The target is an HNH nuclease domain-containing protein from Undibacterium, possibly just one domain of it.

Target sequence: MSGNDPDVCRKDQCGAWICRKYYGNRESQYGWEIDHIKPESEEGGDELSNLRPLQWENNARKQEGRLTCPVTASGKNNISSN

The binder was an antibody Fv, starting from: VH: EVQLVESGGGLIQPGGSLRLSCAASGLTIRKYLMSWVRQAPGKGLEWVSVIITEELTFYADSVKGRFTISRDNSKNTLYLQMNSLRAEDTAVYYCARGLFRPGSWGQGTLVTVSS VL: DIQMTQSPSSLSASVGDRVTITCQASQDIGNRLNWYQQKPGKAPKLLIYDASKLKTGVPSRFSGSGSGTDFTFTISSLQPEDIATYYCQQYLNFRVTFGQGTRLEIK

Here is the predicted structure of the unmutated complex.
């Protein structure tokens, strides 16, 4: 019922759990990646304001840069829709 | 126009130290992830380090503990402090705007570590 | 770390030939792969980002495809100015890695 430890884990923009130690880990439900919000940015896309952390399935299943958010938190776990 | 100009390379003996600088113009480096990438003569590209914020930096395992990335935002300049240099650190060192898809690179500065 | 393996290590081709270079990741990286061109004595130049997207100003003879672990870079009709070494690069996480490079020469 309780959520994850907020010092180690947080929620992405879709409401899915992401945990610090699982950065870049696509084998964990808590794995996450950095997403470029605007992929057409002229400044090379790596300005801090153009970067957000996303749970890796939420990142992979974007449609033309738009979040579809198939993964969200439920208790200590993530659940997937679709 | 974005320009990145590296300096501070040279010849040094193993165990020595060097500090590389990368002066930026046409961009505000505080706004970006900034990286160092190196290339040994005749070899491929190897990422060295990234600074995301002053408190969040990452290093390749081959340099961790010996190299420190930093920047001075008021001078718009990126640094790489290299200590305990080894022969395998011999390379051209590039600074780059960004990490994930660096589209702006300097022309590089050569570091040669040789006795 | 994610290893990137390019094939071939080098190749020679004639002007006008179709050239194909492949890159394999040691794990699923989605589409988080870039292709670079590096000419002797110069810094690398980004050509293709996100596996298949052409950077502005890059000639349309360059293209990329693939996802997951297997990626392909293609020059549809080789030009003399395409003599260079080509690198793939993954960016799934902050510890980005490059392939070993493919040296391309004109016969």
């Amino acid at each position: 019922m309780s959520g994850n430890d907020p010092d180690v884990c947080r929620k992405d923009q879709c409401g899915a759990w992401i945990c610090r130690k699982y950065y870049g880990n696509r084998e964990s439900q808590y794995g996450w990646e950095i997403d470029h919000i605007k992929p057409e940015s002229e400044e090379g896309g790596d300005e801090l304001s153009n970067l957000r952390p996303l749970q890796w399935e939420n990142n992979a299943r974007k449609q033309e840069g738009r979040l579809t958010c198939p993964v969200t938190a439920s208790g200590k776990n993530n659940i997937s829709s679709n | 126009e974005v320009q990145l100009v590296e300096s501070g390379g040279g010849l040094i003996q193993p165990g020595g130290s060097l500090r590389l600088s990368c002066a930026a113009s046409g961009l505000t480096i505080r706004k970006y992830l900034m990286s160092w990438v190196r290339q040994a003569p005749g070899k491929g590209l190897e990422w060295v380090s990234v600074i995301i914020t002053e408190e969040l930096t990452f290093y390749a395992d081959s340099v961790k503990g010996r190299f420190t990335i930093s920047r001075d935002n008021s001078k718009n300049t990126l640094y790489l402090q290299m200590n305990s240099l080894r022969a395998e650190d011999t390379a051209v060192y590039y600074c780059a705007r960004g990490l994930f898809r660096p589209g702006s690179w300097g022309q590089g500065t050569l570091v040669t570590v040789s006795s | 770390d994610i290893q990137m393996t390019q094939s071939p290590s080098s190749l020679s081709a004639s002007v006008g030939d179709r050239v194909t270079i492949t890159c394999q990741a040691s794990q699923d990286i989605g589409n988080r792969l870039n292709w670079y061109q590096q000419k002797p004595g110069k810094a690398p130049k980004l050509l293709i980002y996100d596996a298949s997207k052409l950077k502005t100003g890059v000639p349309s003879r360059f293209s990329g495809s693939g996802s997951g672990t297997d990626f392909t870079f293609t020059i549809s009709s080789l030009q003399p100015e395409d003599i260079a070494t080509y690198y793939c690069q993954q960016y799934l996480n902050f510890r980005v890695t490059f392939g070993q490079g493919t040296r391309l020469e004109i016969k």

Binder residues are marked HC (heavy chain) or LC (light chain) and numbered sequentially along each chain; unmarked residues are the target's. The site combined strand residues E33, I34, H36 and L51 with loops bearing Y23, R26 and an acidic stretch from E40 to E47. All structures were computed, and every statement about binding rests on a prediction rather than a measurement.

## Design 1

The edits were HC I52→V in CDR-H2 and LC Y91→R in CDR-L3, where the old residues only grazed L48 and H36, respectively. Here the pair raised predicted binding, and both edits were kept. HC V52 still grazed L48, while LC R91 hydrogen-bonded to H36 and the I34 backbone. A long hydrogen-bond donor plausibly suited this strand, though neither edit was tested alone.

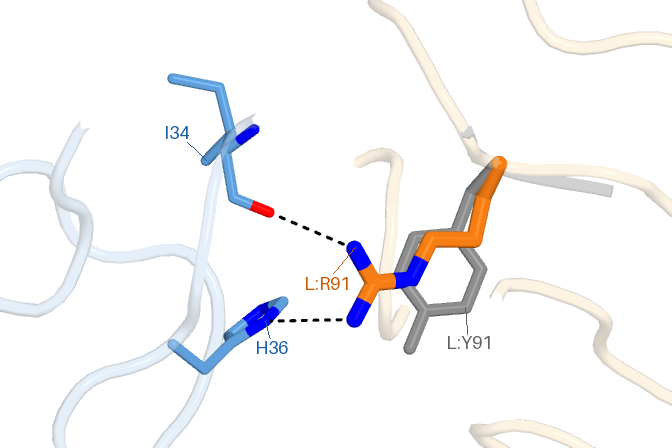
LC Y91→R beside I34 and H36, with the old side chain gray, the new one orange and target residues blue. In every panel, a dashed line is a polar contact in that particular model; the text goes by what most predictions agree on, which may be fewer bonds.

## Design 2

HC R101→I came with LC K55→R and LC N93→L. HC R101, in CDR-H3, had lain against H36, P39 and E40 and hydrogen-bonded to K38, G44 and D46. LC K55, in CDR-L2, had paired with E40, and LC N93 had touched Y23. The edits likely made the binder far looser than the best design so far, and no reliable pose emerged. Isoleucine may have been too short and nonpolar for the arginine's place.

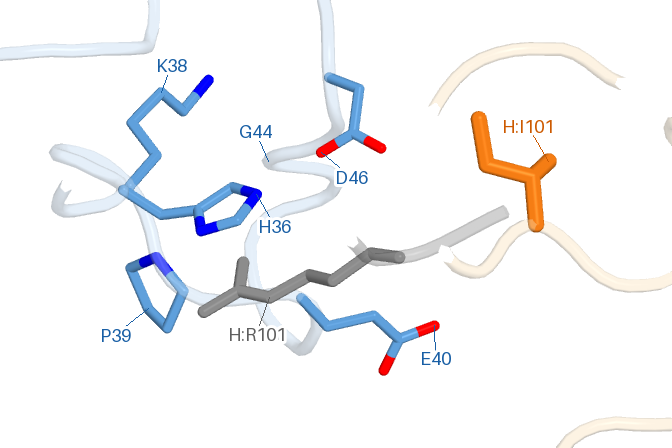
HC R101→I laid onto the earlier pose, near H36, P39, E40 and D46.

## Design 3

The edits were HC F100→G, LC R32→A and LC F94→Y. The phenylalanines had shared I34, with HC F100 also covering H36 and LC F94 covering Y23. LC R32, in CDR-L1, had bonded to D35 and N59. This set greatly underperformed the best design so far in prediction, leaving the pose uncertain. Removing both a ring and a salt bridge probably cost too much.

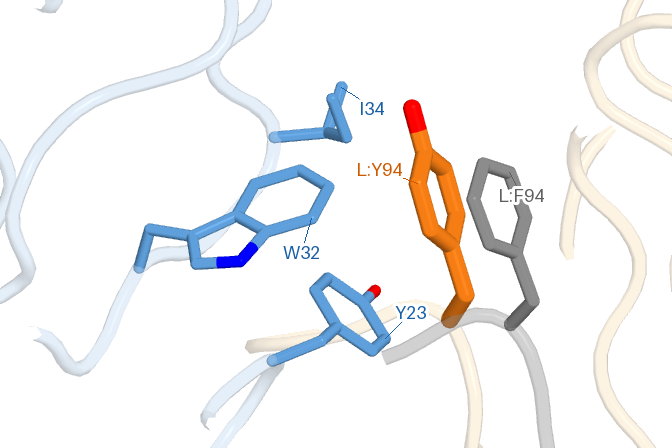
LC F94→Y with Y23, W32 and I34.

## Design 4

HC L99→N and HC G103→D, both in CDR-H3, accompanied LC N93→L. HC L99 had bonded to D46 through its backbone, HC G103 had no steady contact, and LC N93 had touched Y23. Here the edits raised predicted binding and were carried forward. LC L93 covered both Y23 and G24, suggesting that leucine fitted this loop better. The edited HC positions gained no contacts, but neighboring HC R101 formed a salt bridge with E40.

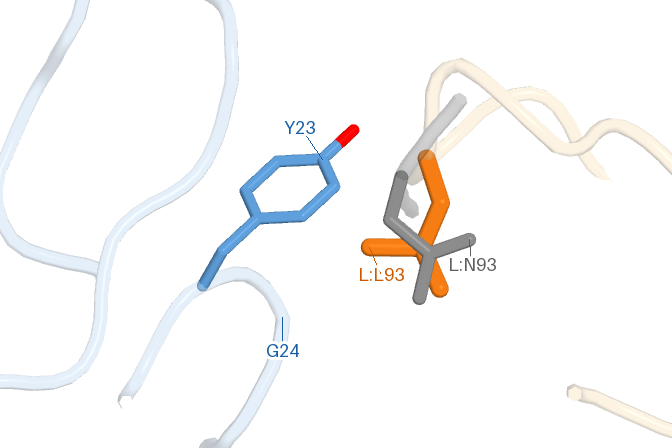
LC N93→L with Y23 and G24.

## Design 5

HC E55→S changed a CDR-H2 residue with no lasting target contact, while LC L93→N reverted the leucine lying on Y23 and G24. The pair likely made the binder looser than the best design so far. LC N93 reached only Y23 and HC S55 made no steady contact, so the lost packing was the likelier cause.

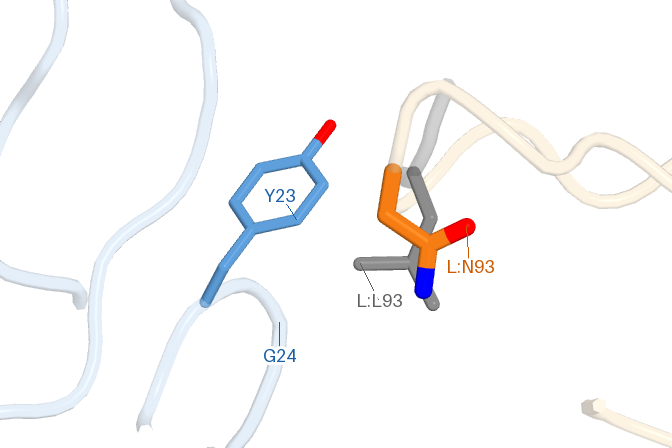
LC L93→N with Y23 and G24.

## Design 6

LC G30→L altered a CDR-L1 glycine that brushed R26. LC F94→G removed the ring resting on Y23 and I34. In prediction, this set fell far short of the best design so far, with no dependable pose. Uncovering that hydrophobic patch was a plausible cause, although the added leucine may have contributed.

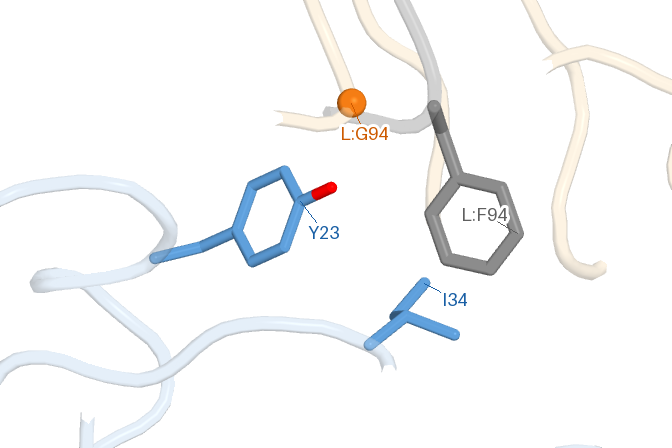
LC F94→G with Y23 and I34.

## Design 7

LC K55→N replaced the lysine paired with E40, and LC L92→E replaced a leucine resting against E33. Here the edits sharply lowered predicted binding, and the model found no convincing pose. Removing a positive charge and adding a negative one, each beside a target glutamate, probably worsened the electrostatics.

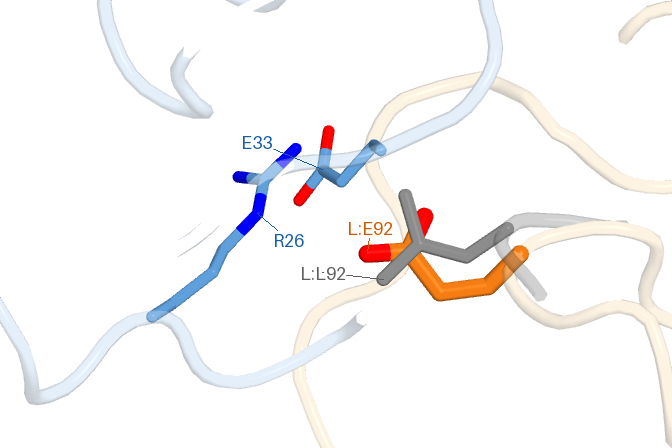
LC L92→E with R26 and E33.

## Design 8

The edits were HC Y32→H, in CDR-H1 against E47, and HC N99→A, whose backbone had bonded to D46. They likely made the binder much looser than the best design so far, and its placement became uncertain. The earlier contacts did not explain so large a loss.

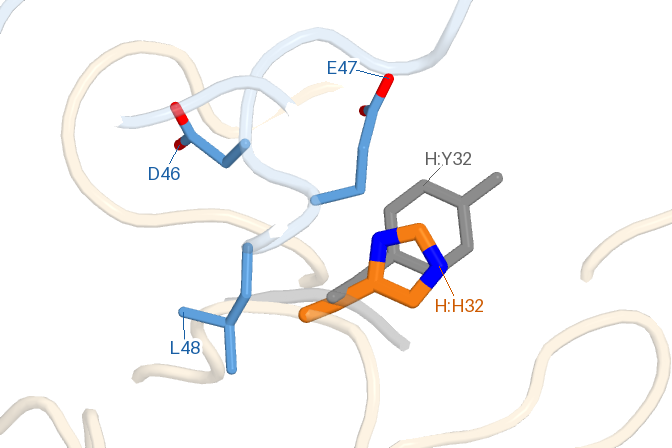
HC Y32→H with D46, E47 and L48.

## Design 9

LC G30→N added a side chain where glycine had skimmed R26, and LC R95→Q changed a CDR-L3 residue without steady contact. This set outperformed the best design so far in prediction and replaced it. LC N30 hydrogen-bonded to R26 and packed against the helix residue A60, although LC D28 lost its salt bridge to R26. LC Q95 brushed Y23, and HC F58 settled against it. Asparagine's ability to span R26 and A60 may have helped.

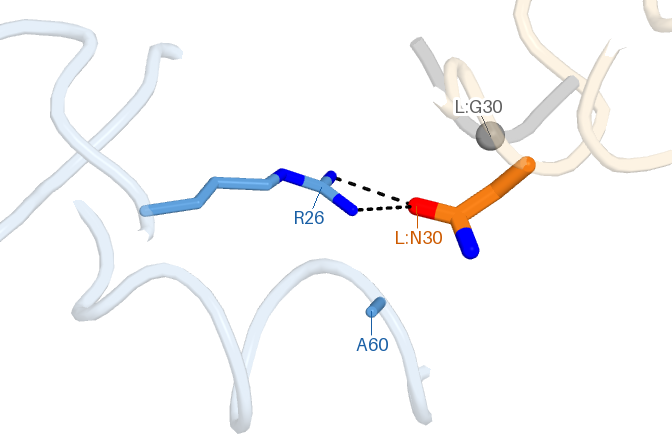
LC G30→N with R26 and A60.

## Design 10

HC N99→H and HC P102→K both lay near D46, which the asparagine's backbone had bonded and the proline had grazed. Here the edits greatly lowered predicted binding, leaving no trustworthy pose. Despite adding positive charge near acidic residues, they may have disturbed the shape of CDR-H3.

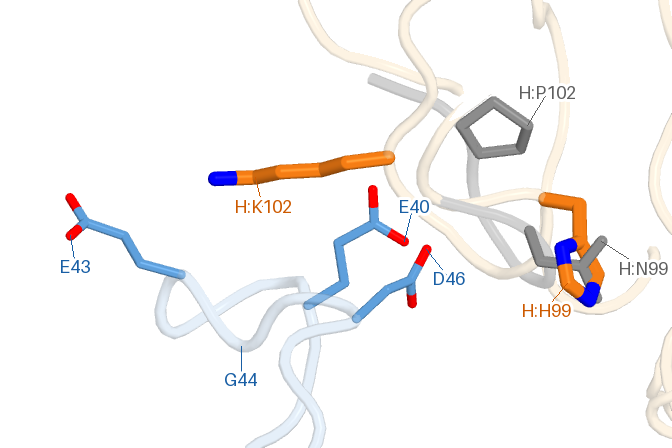
HC P102→K and HC N99→H with E40, E43, G44 and D46.

## Design 11

The edits were LC R91→N and LC L92→Q. By then the arginine only brushed H36, while the leucine lay against E33. The pair likely made the binder looser than the best design so far. LC Q92 kept E33, but LC N91 had no steady contact. LC N30 lost its bond to R26, and LC R32 traded N59 for the I34 backbone, suggesting an indirect cost in CDR-L1.

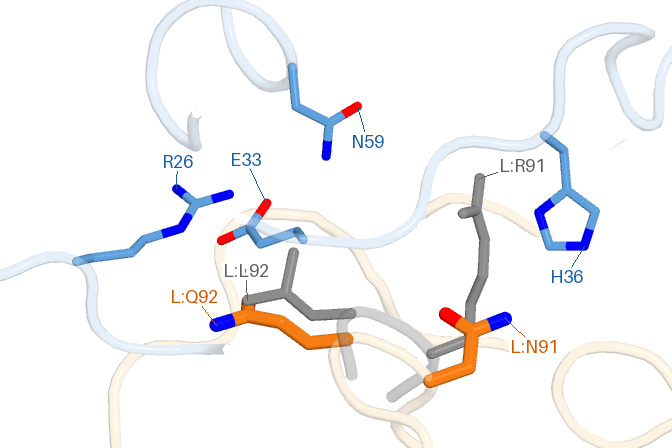
LC L92→Q and LC R91→N with R26, E33, H36 and N59.

## Design 12

HC G98→D changed a glycine at the edge of D46, and HC F100→L replaced the ring covering I34, H36 and D46. This set greatly underperformed the best design so far in prediction and could not be placed with confidence. Repulsion from D46, reduced packing, or both could have been responsible.

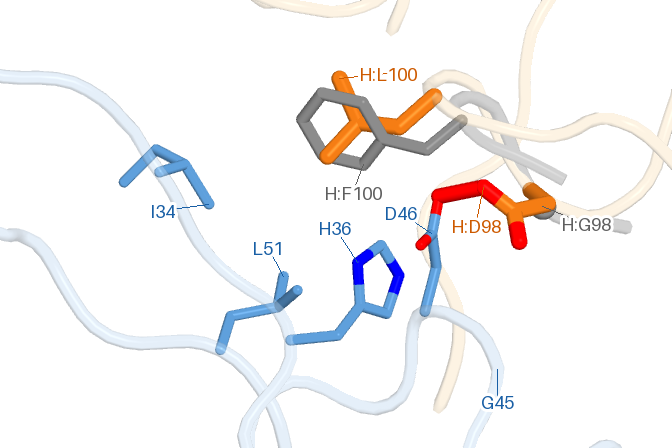
HC F100→L and HC G98→D with I34, H36, D46 and L51.

## Design 13

HC Y32→V replaced the tyrosine against E47, and LC K55→R replaced the lysine paired with E40. Here the edits kept predicted binding about steady and were not adopted. HC V32 touched D46 and E47, and LC R55 preserved the salt bridge, so both apparently filled the old roles.

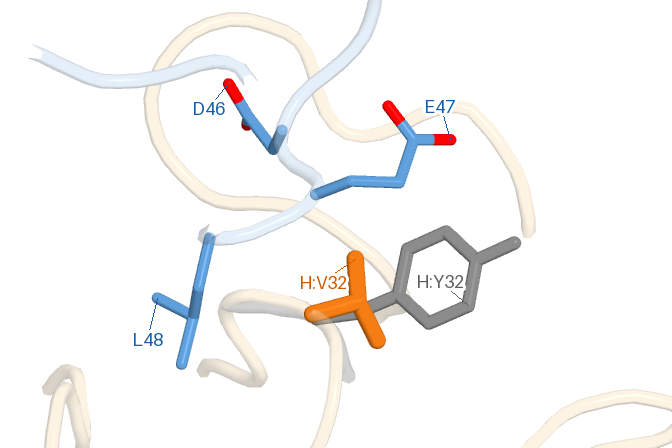
HC Y32→V with D46, E47 and L48.

## Design 14

The edits were HC N99→V, LC N30→G and LC L93→T. The old residues had engaged D46, R26 with A60, and Y23 with G24, respectively. The changes likely made the binder far looser than the best design so far. HC V99 kept its backbone bond, but LC G30 merely skimmed R26 and LC T93 lost G24. These losses probably added up, despite new bonds from LC T56 to E40.

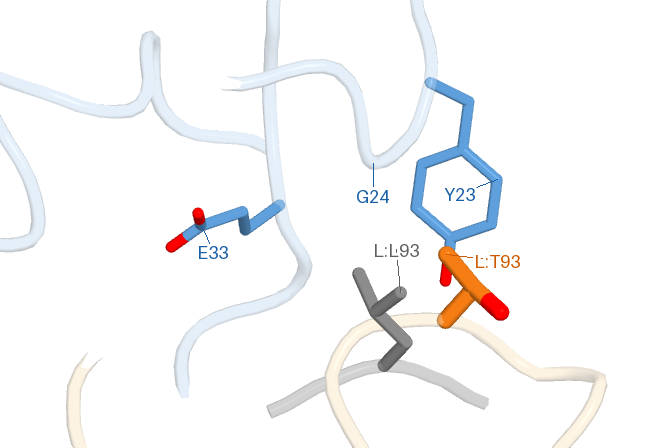
LC L93→T with Y23, G24 and E33.

## Design 15

HC R101→Y came with LC K55→R. Both old residues had formed salt bridges with E40, and HC R101 had also contacted H36 and D46. In prediction, this set roughly matched the best design so far, which was retained. HC Y101 packed against H36 and D46 and kept the backbone bond, while LC R55 moved to E42. Packing may have offset the two lost salt bridges.

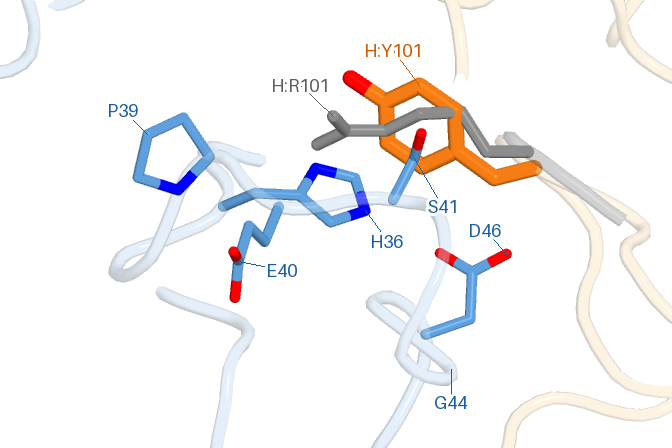
HC R101→Y with H36, P39, E40 and D46.

## Design 16

LC Y49→N changed a framework tyrosine against E40, and LC L93→I changed the leucine on Y23 and G24. Here the edits steeply lowered predicted binding. LC N49 still touched E40, but LC I93 lost G24, and LC N30 lost R26 and A60. LC D50 also came close to the like-charged E40. The binder may have shifted into a poorer fit.

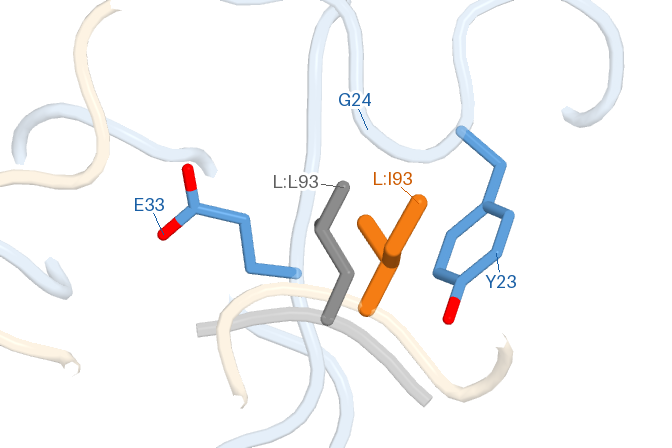
LC L93→I with Y23, G24 and E33.

## Design 17

The edits were HC L33→Y and HC R101→F. The CDR-H1 leucine had nestled among D46, L48 and L51, and the arginine had engaged H36, E40 and D46. The pair likely made the binder much looser than the best design so far, with no credible pose. Since a ring had been tolerated at HC 101, crowding at HC 33 was the stronger suspect.

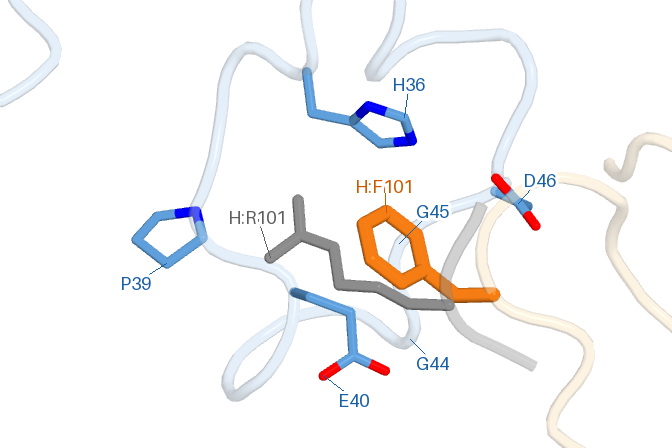
HC R101→F with H36, P39, E40 and D46.

## Design 18

LC N30→S, LC L92→Y and LC L93→F replaced residues touching R26 with A60, E33, and Y23 with G24, respectively. This set fell far below the best design so far in prediction. LC Y92 added hydrogen bonds to G24 and E33, and LC F93 kept both contacts, but LC S30 only grazed R26 and HC F58 left Y23. The gains apparently did not repay those losses.

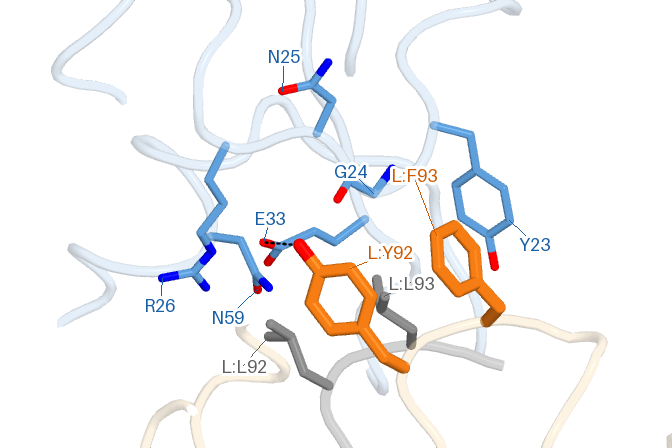
LC L92→Y and LC L93→F with Y23, G24, R26 and E33.

## The best design

Design 9 was the best overall, carrying HC I52→V, L99→N and G103→D with LC G30→N, Y91→R, N93→L and R95→Q. It was predicted to bind far better than the start, with moderate confidence in its interface.

Final sequence: VH: EVQLVESGGGLIQPGGSLRLSCAASGLTIRKYLMSWVRQAPGKGLEWVSVIVTEELTFYADSVKGRFTISRDNSKNTLYLQMNSLRAEDTAVYYCARGNFRPDSWGQGTLVTVSS VL: DIQMTQSPSSLSASVGDRVTITCQASQDINNRLNWYQQKPGKAPKLLIYDASKLKTGVPSRFSGSGSGTDFTFTISSLQPEDIATYYCQQRLLFQVTFGQGTRLEIK

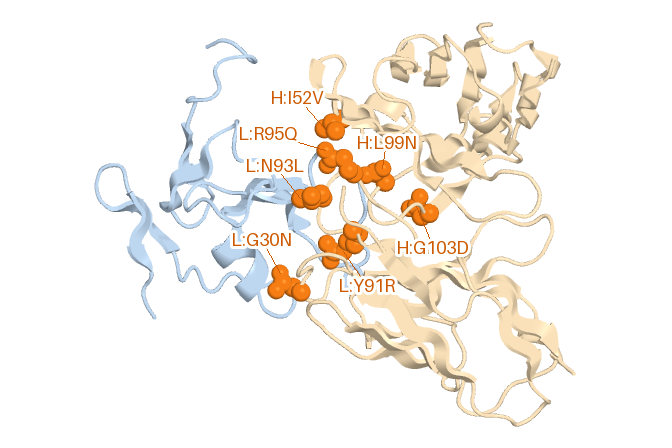
The final complex, with the target pale blue, the binder pale orange and side chains differing from the start as orange spheres.

## What the target wants

Because edits came in groups, these preferences are inferences. The predictions favor phenylalanines at HC 100 and LC 94 covering I34, H36 and Y23, with leucines at HC 33 against L48 and L51, LC 92 against E33, and LC 93 across Y23 and G24. Backbone hydrogen bonds from HC 33 and HC 99–101 hold D46, with asparagine favored at HC 99.

At the polar rim, they favor LC N30 by R26 and A60, LC R32 by N59, LC K53 by E64, and LC Y49 with a basic LC 55 by E40. Arginine is favored at LC 91, and HC 101 appears to accept arginine or tyrosine. The predictions argue against shrinking the two phenylalanines, enlarging HC 33, replacing HC P102, or putting acidic side chains at HC 98 or LC 92, directly beside D46 and E33.